The binder covers a mostly helical surface of a transcriptional regulator from Bacteriovoracales, where a strip of methionine, leucine and isoleucine side chains runs between charged and polar residues. The binder is a 94-residue minibinder that meets this surface mainly through its first and fourth helices.

Target sequence: MALMNEIELEKFINTPGADHRSHLNRLKRIQGQLESLINLVEDGKYCINIVHRSKTIRGALRGFESSVMENHLRGCVAKAIQSQDTKLIDEKIDQLCTIIRKD

Starting binder sequence: NNKSPYDSLEFMKQLKKIVANLLMAARKIERSDLSDKESKELAVYTLDFIEKNFGKYLSKELLERQKERAKKIKTREEAKQFLLQFALDVIEEN

In silico complex, binder last:
Amino acid sequence: MALMNEIELEKFINTPGADHRSHLNRLKRIQGQLESLINLVEDGKYCINIVHRSKTIRGALRGFESSVMENHLRGCVAKAIQSQDTKLIDEKIDQLCTIIRKD
Amino acid sequence: NNKSPYDSLEFMKQLKKIVANLLMAARKIERSDLSDKESKELAVYTLDFIEKNFGKYLSKELLERQKERAKKIKTREEAKQFLLQFALDVIEEN
């Protein structure tokens, strides 16, 4: 199995696309919610309020995860199928199987 | 379908499983010496497997459309394309 070299990986890591920015915006919003939770803890607020805020943040993270998975299906897997590129489709199968096994 | 972040994530996990099964079946047809008959049988088996195990995540309209398409499969290539198109339909519906 061929592995991408470090130069190839740096291109993917260092050149974010439009979908990447949408994910960052969702994550920045979650970051703000975490900062708010930190302030509740620092201010000595009641545990019920802290637990409620924590559960809200968990829900936001679940929404973020769902959005990333949806973009993968619509952006990567669907395009691979439409291209009829057998090798690309094989790569997406392997990616899907890996994700499924880790679930 | 999905109203909460937890339900949305779980739903997307099931859709990935559906798509993976369809693509693996298409790959089996691509990589194996299956006849036209064997390829159609695999496609139909995959459709029945999806309906039985994941039917509640797909609309009845989508499933019925796939059943009608499956009846028209005659060749190995048609069976492969049926599975690929089925996967696209699953992605696009949801």

All structures and binding outcomes here are computed, and none has been measured. Each variant is compared with the template, the best design up to that point, and its replacements are carried forward only if it becomes the new template. Residues belong to the binder unless assigned to the target.

With Pro5 to Ala, Leu9 to Met and Gln81 to Ala, the complex is predicted to form less readily. In the template, Pro5 and Leu9 lie against target Arg62 and its neighbours, while Gln81 hydrogen-bonds to target Gln84. The variant cannot be placed reliably, so the cause is unresolved.

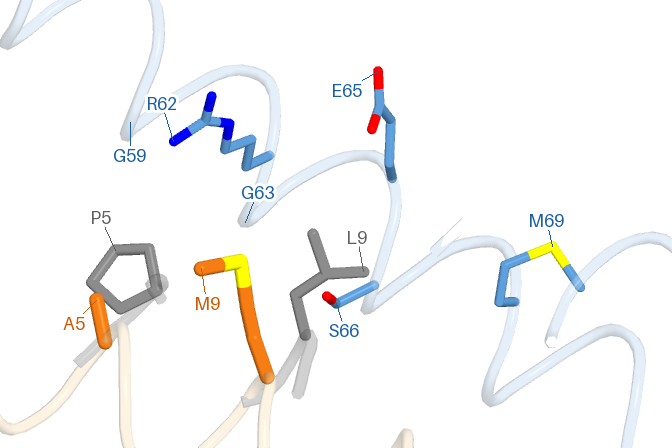
Leu9 to Met and Pro5 to Ala near target Arg62, Glu65 and Met69, with old side chains gray, new ones orange and target residues blue. These views use one predicted model apiece and draw its polar contacts as dashes; the text follows the consensus of the predictions, so the two can differ.

The variant with Tyr6 to Ile, Lys17 to Ile and Leu23 to Phe is classed as strongly reducing predicted affinity. No dependable binding geometry emerges. Isoleucine lacks the hydroxyl of Tyr6, a hydrogen-bond partner of target Arg58, and phenylalanine may be too bulky where Leu23 meets target Ile81 and Ile93.

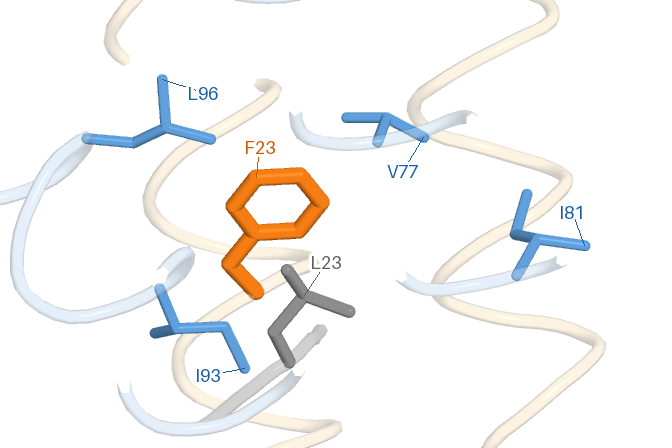
Leu23 to Phe beside target Val77, Ile81, Ile93 and Leu96.

Changing Arg31 to Asn and Ala87 to Trp greatly weakens predicted affinity. The variant's placement is uncertain. Asparagine cannot keep the salt bridge from Arg31 to target Asp90, and a large indole may not fit where Ala87 grazes target Ile81.

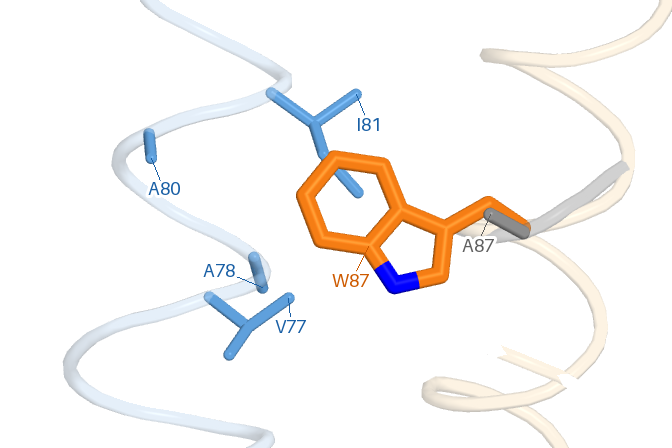
Ala87 to Trp, overlaid on the template's pose, near target Val77, Ala78, Ala80 and Ile81.

Upon changing Lys16 to Glu, Ala20 to Leu and Arg76 to Lys, the complex is predicted to form far more readily. In the first helix, Ala20 touches only target Leu96, whereas leucine also reaches target Ile93, Cys97 and Ile100. Glu16 keeps the lysine's nonpolar contacts but loses its hydrogen bond to target His72, and position 76 makes no lasting contact. Elsewhere, Ser8 gains a hydrogen bond to target Ser66, and Lys13 and Arg27 form salt bridges with target Asp103 and Asp90, respectively. Hydrophobic burial of Leu20 is a plausible contributor, although its effect is not isolated. This variant becomes the template.

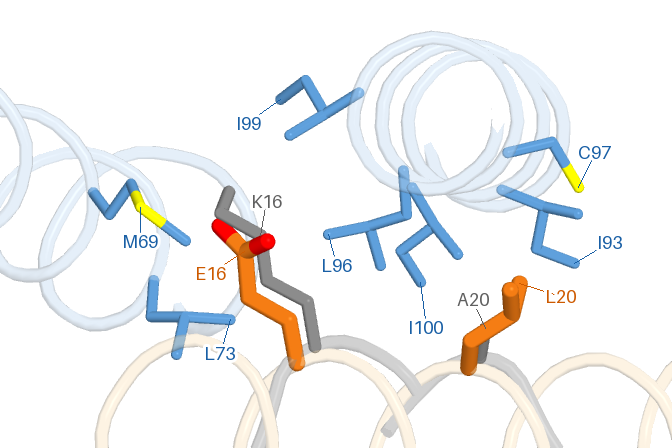
Lys16 to Glu and Ala20 to Leu facing target Met69, Leu73, Ile93, Leu96 and Ile100.

The combination of Leu15 to Lys, Leu23 to Val and Met24 to Leu is computed to be strongly affinity-reducing. Where Leu15 brushes target Leu73, lysine brings a positive charge near target Arg74, and the backbone hydrogen bonds from Ile91 and Asn94 to that arginine disappear. Val23 and Leu24 both contact target Ile93, so charge repulsion is a likely factor.

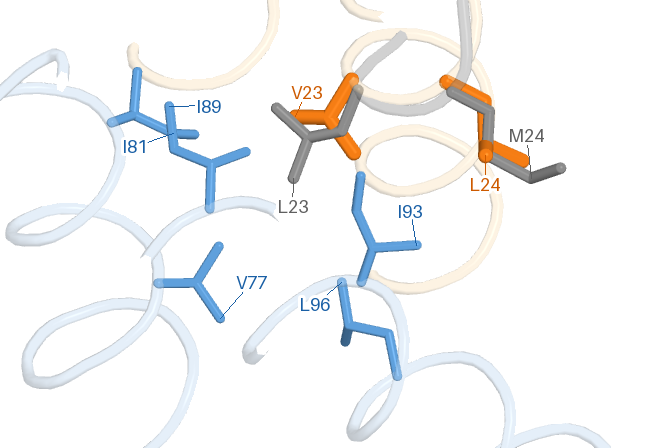
Leu23 to Val and Met24 to Leu near target Ile81, Ile89 and Ile93.

Changing Met12 to Val, Ile91 to Met and Asn94 to Ile weakens predicted affinity. Val12 retains target Met69 and Glu70 as partners, but positions 91 and 94 lose their backbone hydrogen bonds to target Arg74. New packing by Ile94 against target Glu70, Leu73 and Arg74 apparently does not compensate.

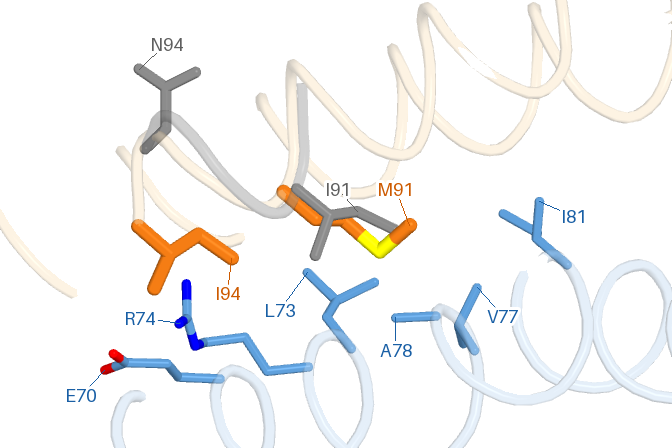
Ile91 to Met and Asn94 to Ile beside target Glu70, Leu73, Arg74 and Ala78.

With Pro5 to Ser, Ser8 to Glu and Arg27 to Asn, the complex is expected to form less readily. Ser5 gains a hydrogen bond to the backbone of target Gly59. However, position 8 loses its hydrogen bond to target Ser66 and position 27 its salt bridge to target Asp90, and these losses may outweigh the gain.

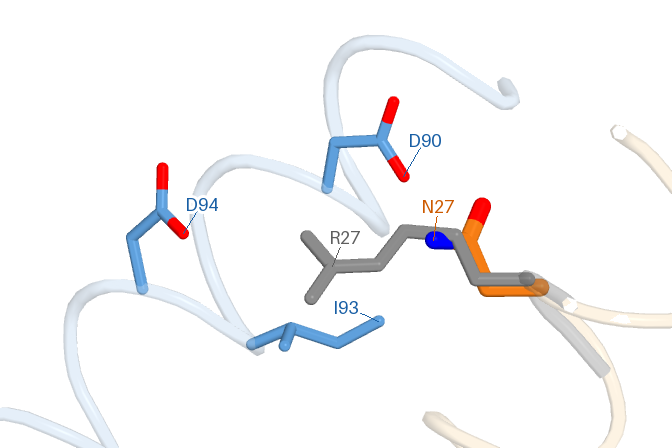
Arg27 to Asn near target Asp90, Ile93 and Asp94.

The variant carrying Pro5 to Val, Met12 to Leu and Leu23 to Tyr is modelled as strongly affinity-reducing. It has no reliable bound arrangement to inspect. An aromatic ring at position 23 again accompanies a large decline, consistent with crowding near target Ile81 and Ile93, though the other replacements may contribute.

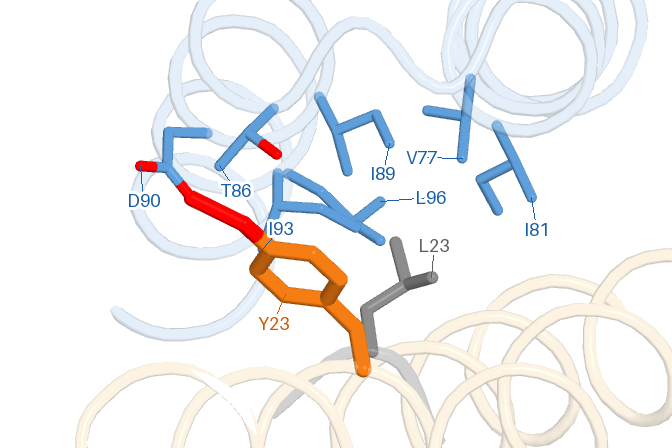
Leu23 to Tyr among target Val77, Ile81, Ile89 and Ile93.

Changing Leu9 to Thr, Glu10 to Leu and Met12 to Ile lowers predicted affinity. Leu9 spans target Arg62, Glu65, Ser66 and Met69, but the smaller threonine reaches only the serine. The salt bridge from Glu10 to target Arg62 is lost, as is the Ser8 hydrogen bond, while Ile12 keeps the methionine's partners. The start of the first helix seems less well anchored.

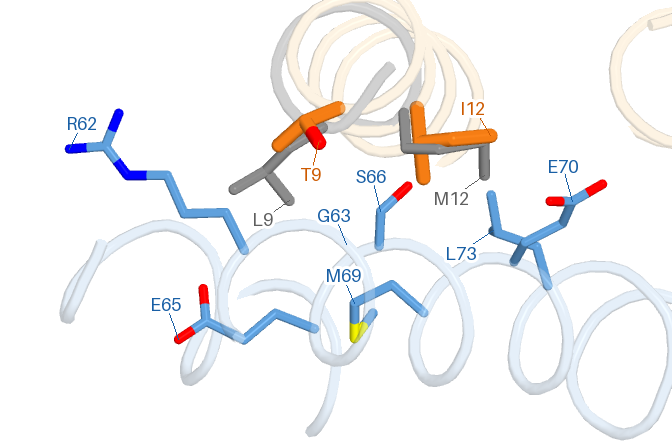
Leu9 to Thr and Met12 to Ile facing target Arg62, Ser66, Met69 and Glu70.

Upon changing Pro5 to Asp, Glu16 to Ala and Met24 to Lys, the complex is predicted to form about as readily. Ala16 gives up target Met69, Leu73 and Leu96 and touches target Ile100 instead, while Asp5 and Lys24 rest against target Arg62 and Ile93, respectively. Glutamate thus appears dispensable at this nonpolar site. The template is retained.

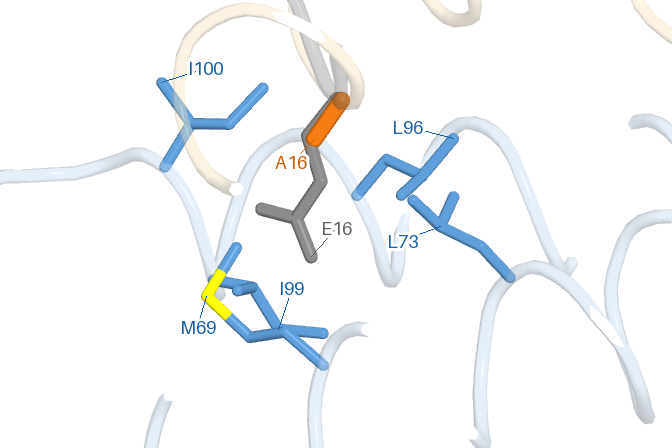
Glu16 to Ala near target Met69, Leu73, Leu96 and Ile100.

The combination of Pro5 to Asn, Lys13 to Phe and Glu16 to Ile is computed to be roughly affinity-neutral. Phe13 trades the salt bridge with target Asp103 for contact with target Ile99. Ile16 gains target Ile100 as Leu20 loses it, and Asn5 has no stable partner. These exchanges may cancel, and the template is unchanged.

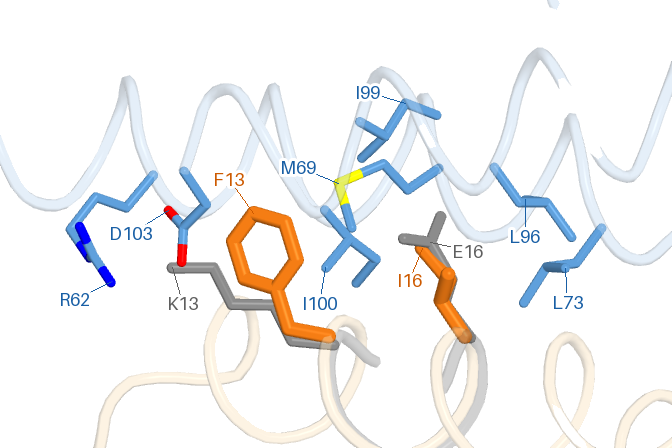
Glu16 to Ile and Lys13 to Phe beside target Met69, Ile99, Ile100 and Asp103.

Changing Leu9 to Tyr and Ile91 to Phe sharply weakens predicted affinity. Tyr9 hydrogen-bonds to target Asp103 but leaves target Ser66 and Met69. Phe91 keeps the backbone hydrogen bond to target Arg74 while no longer packing against it. Ser8, Lys13 and Glu16 also lose contacts, suggesting that the larger rings disturb the seating of the first helix.

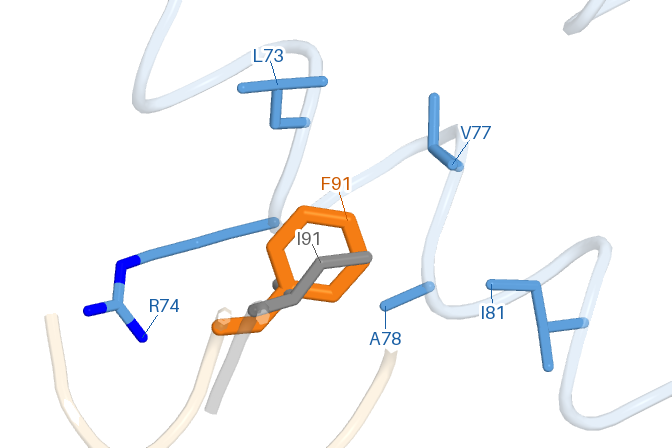
Ile91 to Phe among target Leu73, Arg74, Val77 and Ala78.

With Leu9 to Trp, Arg31 to Phe and Leu84 to Pro, the complex is expected to form far less readily. Trp9 hydrogen-bonds to target Glu65 but, like tyrosine, loses target Ser66 and Met69. Phe31 exchanges the salt bridge to target Asp90 for contact with target Thr86. Pro84 scarcely reaches target Ile81, the leucine's partner, and may distort the fourth helix. Any of these could contribute.

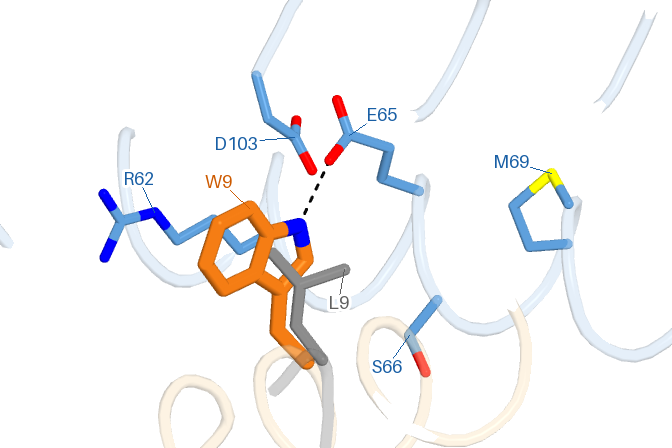
Leu9 to Trp near target Arg62, Glu65, Ser66 and Met69.

The variant with Pro5 to Ala, Glu16 to Asp and Gln81 to Met is modelled as strongly affinity-reducing. Its position on the target is not established. Aspartate may hold its charge too close to the nonpolar surface that the longer glutamate lies along, and methionine lacks the amide of Gln81, which hydrogen-bonds to target Gln84.

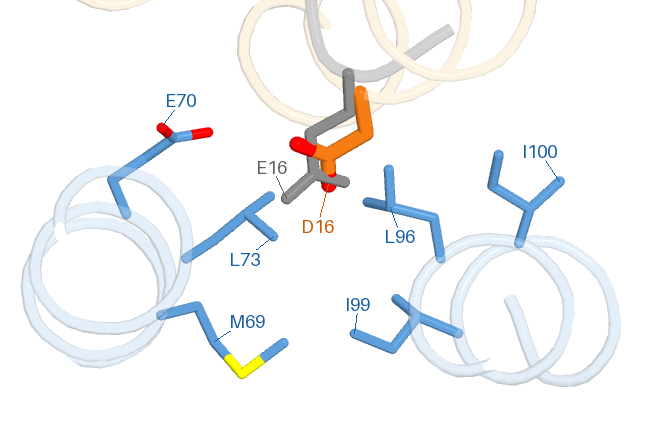
Glu16 to Asp facing target Met69, Leu73 and Leu96.

Changing Ser8 to Gln and Glu16 to Tyr improves predicted affinity. Tyr16 keeps the glutamate's partners and extends to target His72, Ile99 and Ile100, with hydrogen bonds to target His72 and the backbone of target Met69. Gln8 loses the hydrogen bond to target Ser66, so the contacts suggest, without proving, that the benefit comes from a polar-tipped ring filling a largely hydrophobic pocket. Both replacements enter the template.

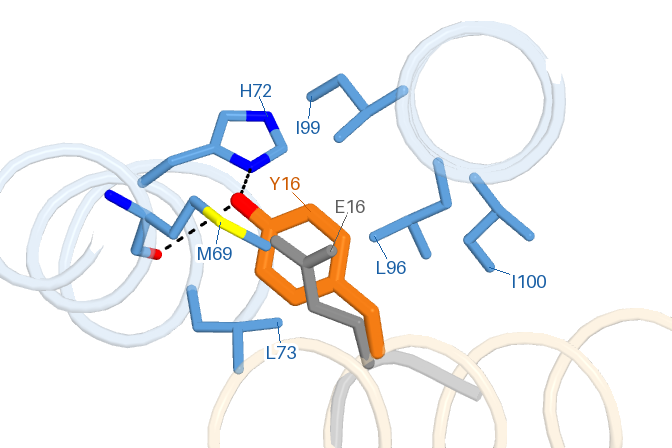
Glu16 to Tyr among target Met69, His72, Leu73, Leu96, Ile99 and Ile100.

Upon changing Gln8 to Leu and Tyr16 to Phe, the complex is predicted to form less readily. Phe16 lies against the same target residues as tyrosine but cannot make its hydrogen bonds. Position 8 only skims target Ser66 in either form, which makes the missing hydroxyl the likelier cause.

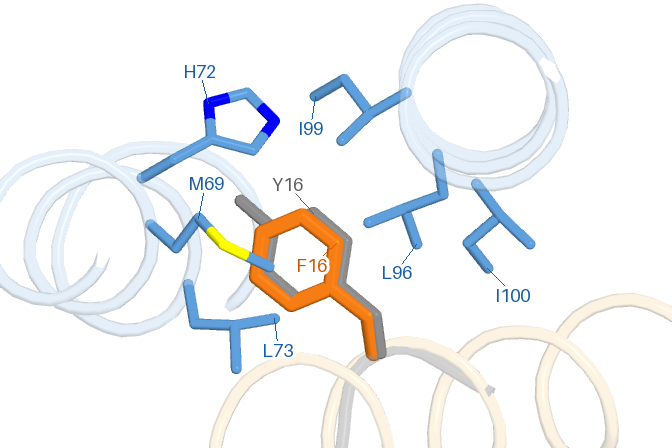
Tyr16 to Phe beside target Met69, His72 and Leu73.

The combination of Pro5 to Trp, Tyr16 to Val and Leu88 to Met is computed to be affinity-reducing. Val16 loses the tyrosine's hydrogen bonds and its contact with target Met69, His72 and Ile99, probably leaving the pocket underfilled. Trp5 loses target Arg62, while Met88 keeps the leucine's partners, target Ala78, Ile81 and Gln82.

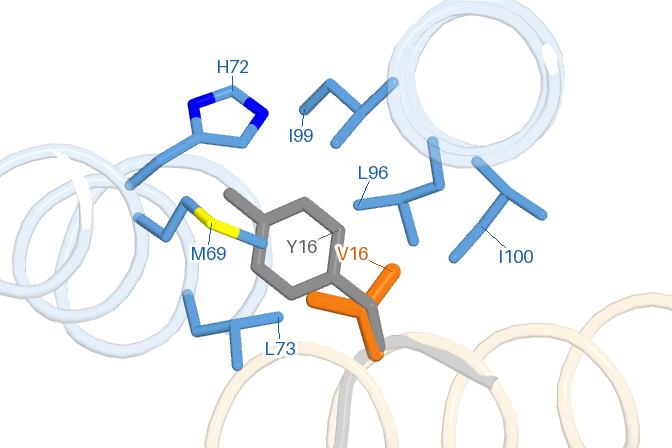
Tyr16 to Val near target His72, Leu73, Leu96 and Ile100.

Changing Asp7 to Glu, Gln8 to Pro and Lys13 to Met raises predicted affinity. Unlike the shorter aspartate, Glu7 forms a salt bridge with target Arg62. Pro8, at the start of the first helix where proline is usually tolerated, makes a backbone hydrogen bond with target Ser66. Met13 gives up the salt bridge to target Asp103 but adds packing against target Met69, Ile99 and Ile100. Together these gains appear to outweigh contacts lost by Pro5 and Tyr6, and the variant becomes the template.

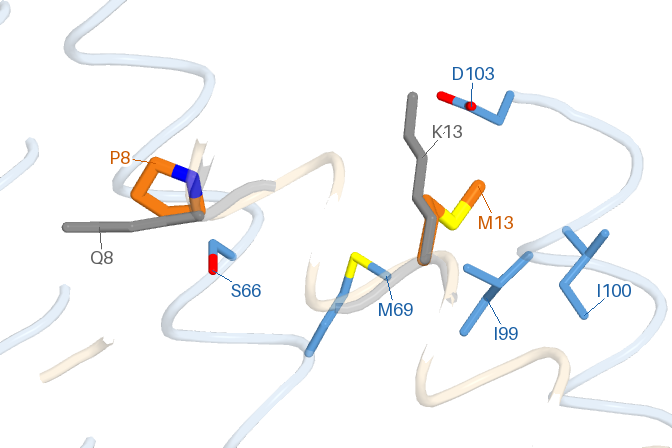
Lys13 to Met and Gln8 to Pro facing target Ser66, Met69, Ile99, Ile100 and Asp103.

With Leu20 to Met, Arg27 to Leu and Glu92 to Gln, the complex is expected to form about as readily. Met20 loses target Ile93, and position 92 remains marginal. Leu27 cannot form the salt bridge to target Asp90 but packs against it and target Thr86, Ile89 and Ile93, which may compensate. These replacements are not carried forward.

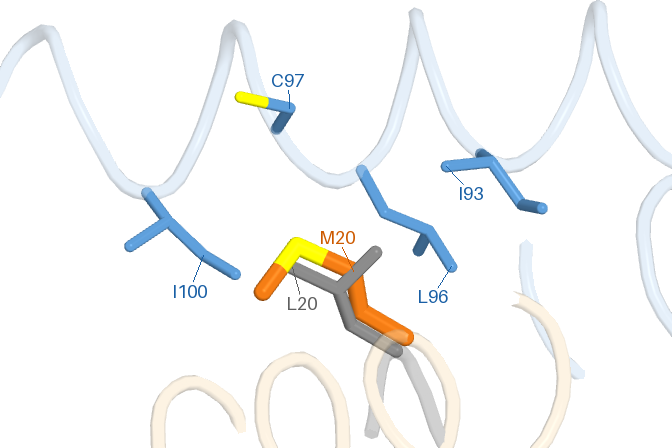
Leu20 to Met beside target Ile93, Leu96, Cys97 and Ile100.

The best design overall is the last template, which differs from the start by Asp7 to Glu, Ser8 to Pro, Lys13 to Met, Lys16 to Tyr, Ala20 to Leu and Arg76 to Lys. Its interface is modelled with confidence, and its predicted binding is far better than that of the starting design.

Final binder sequence: NNKSPYEPLEFMMQLYKIVLNLLMAARKIERSDLSDKESKELAVYTLDFIEKNFGKYLSKELLERQKERAKKIKTKEEAKQFLLQFALDVIEEN

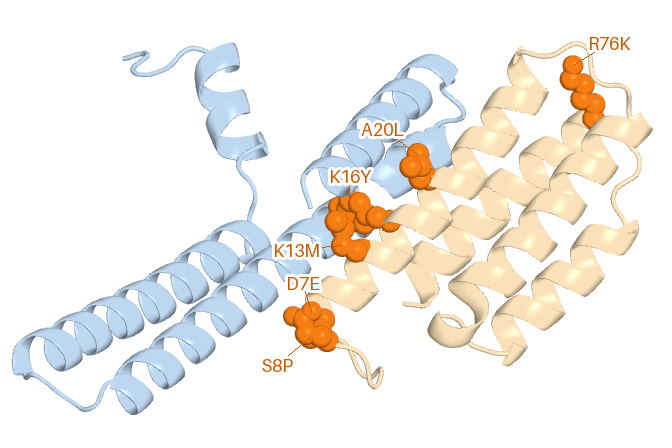
The final complex, with the target pale blue, the binder pale orange and side chains that differ from the start shown as orange spheres.

For this target, the predictions favor a first helix that covers the hydrophobic strip around target Met69, Leu73, Leu96 and Ile100. Position 16 does best with tyrosine, whose ring fills the pocket while its hydroxyl can engage target His72 and the backbone of target Met69. It is flanked by methionine at 12 and 13, leucine or methionine at 20, and leucine at 9 and 23. On the fourth helix, aliphatic Leu84, Leu88 and Ile91 cover the region from target Leu73 to Gln82. The favored rim is polar: Glu7 pairs with target Arg62, Arg31 with target Asp90 and Gln81 with target Gln84, while Pro8 and the binder's C-terminal end make backbone hydrogen bonds with target Ser66 and Arg74, respectively. Position 27 appears to accept either arginine or leucine.

The predictions disfavor aromatic rings at 9, 23, 87 and 91, aspartate at 16, proline at 84, a positive charge near target Arg74, and the loss of rim contacts without compensation. Because every variant combines replacements, each of these single-position preferences remains an inference.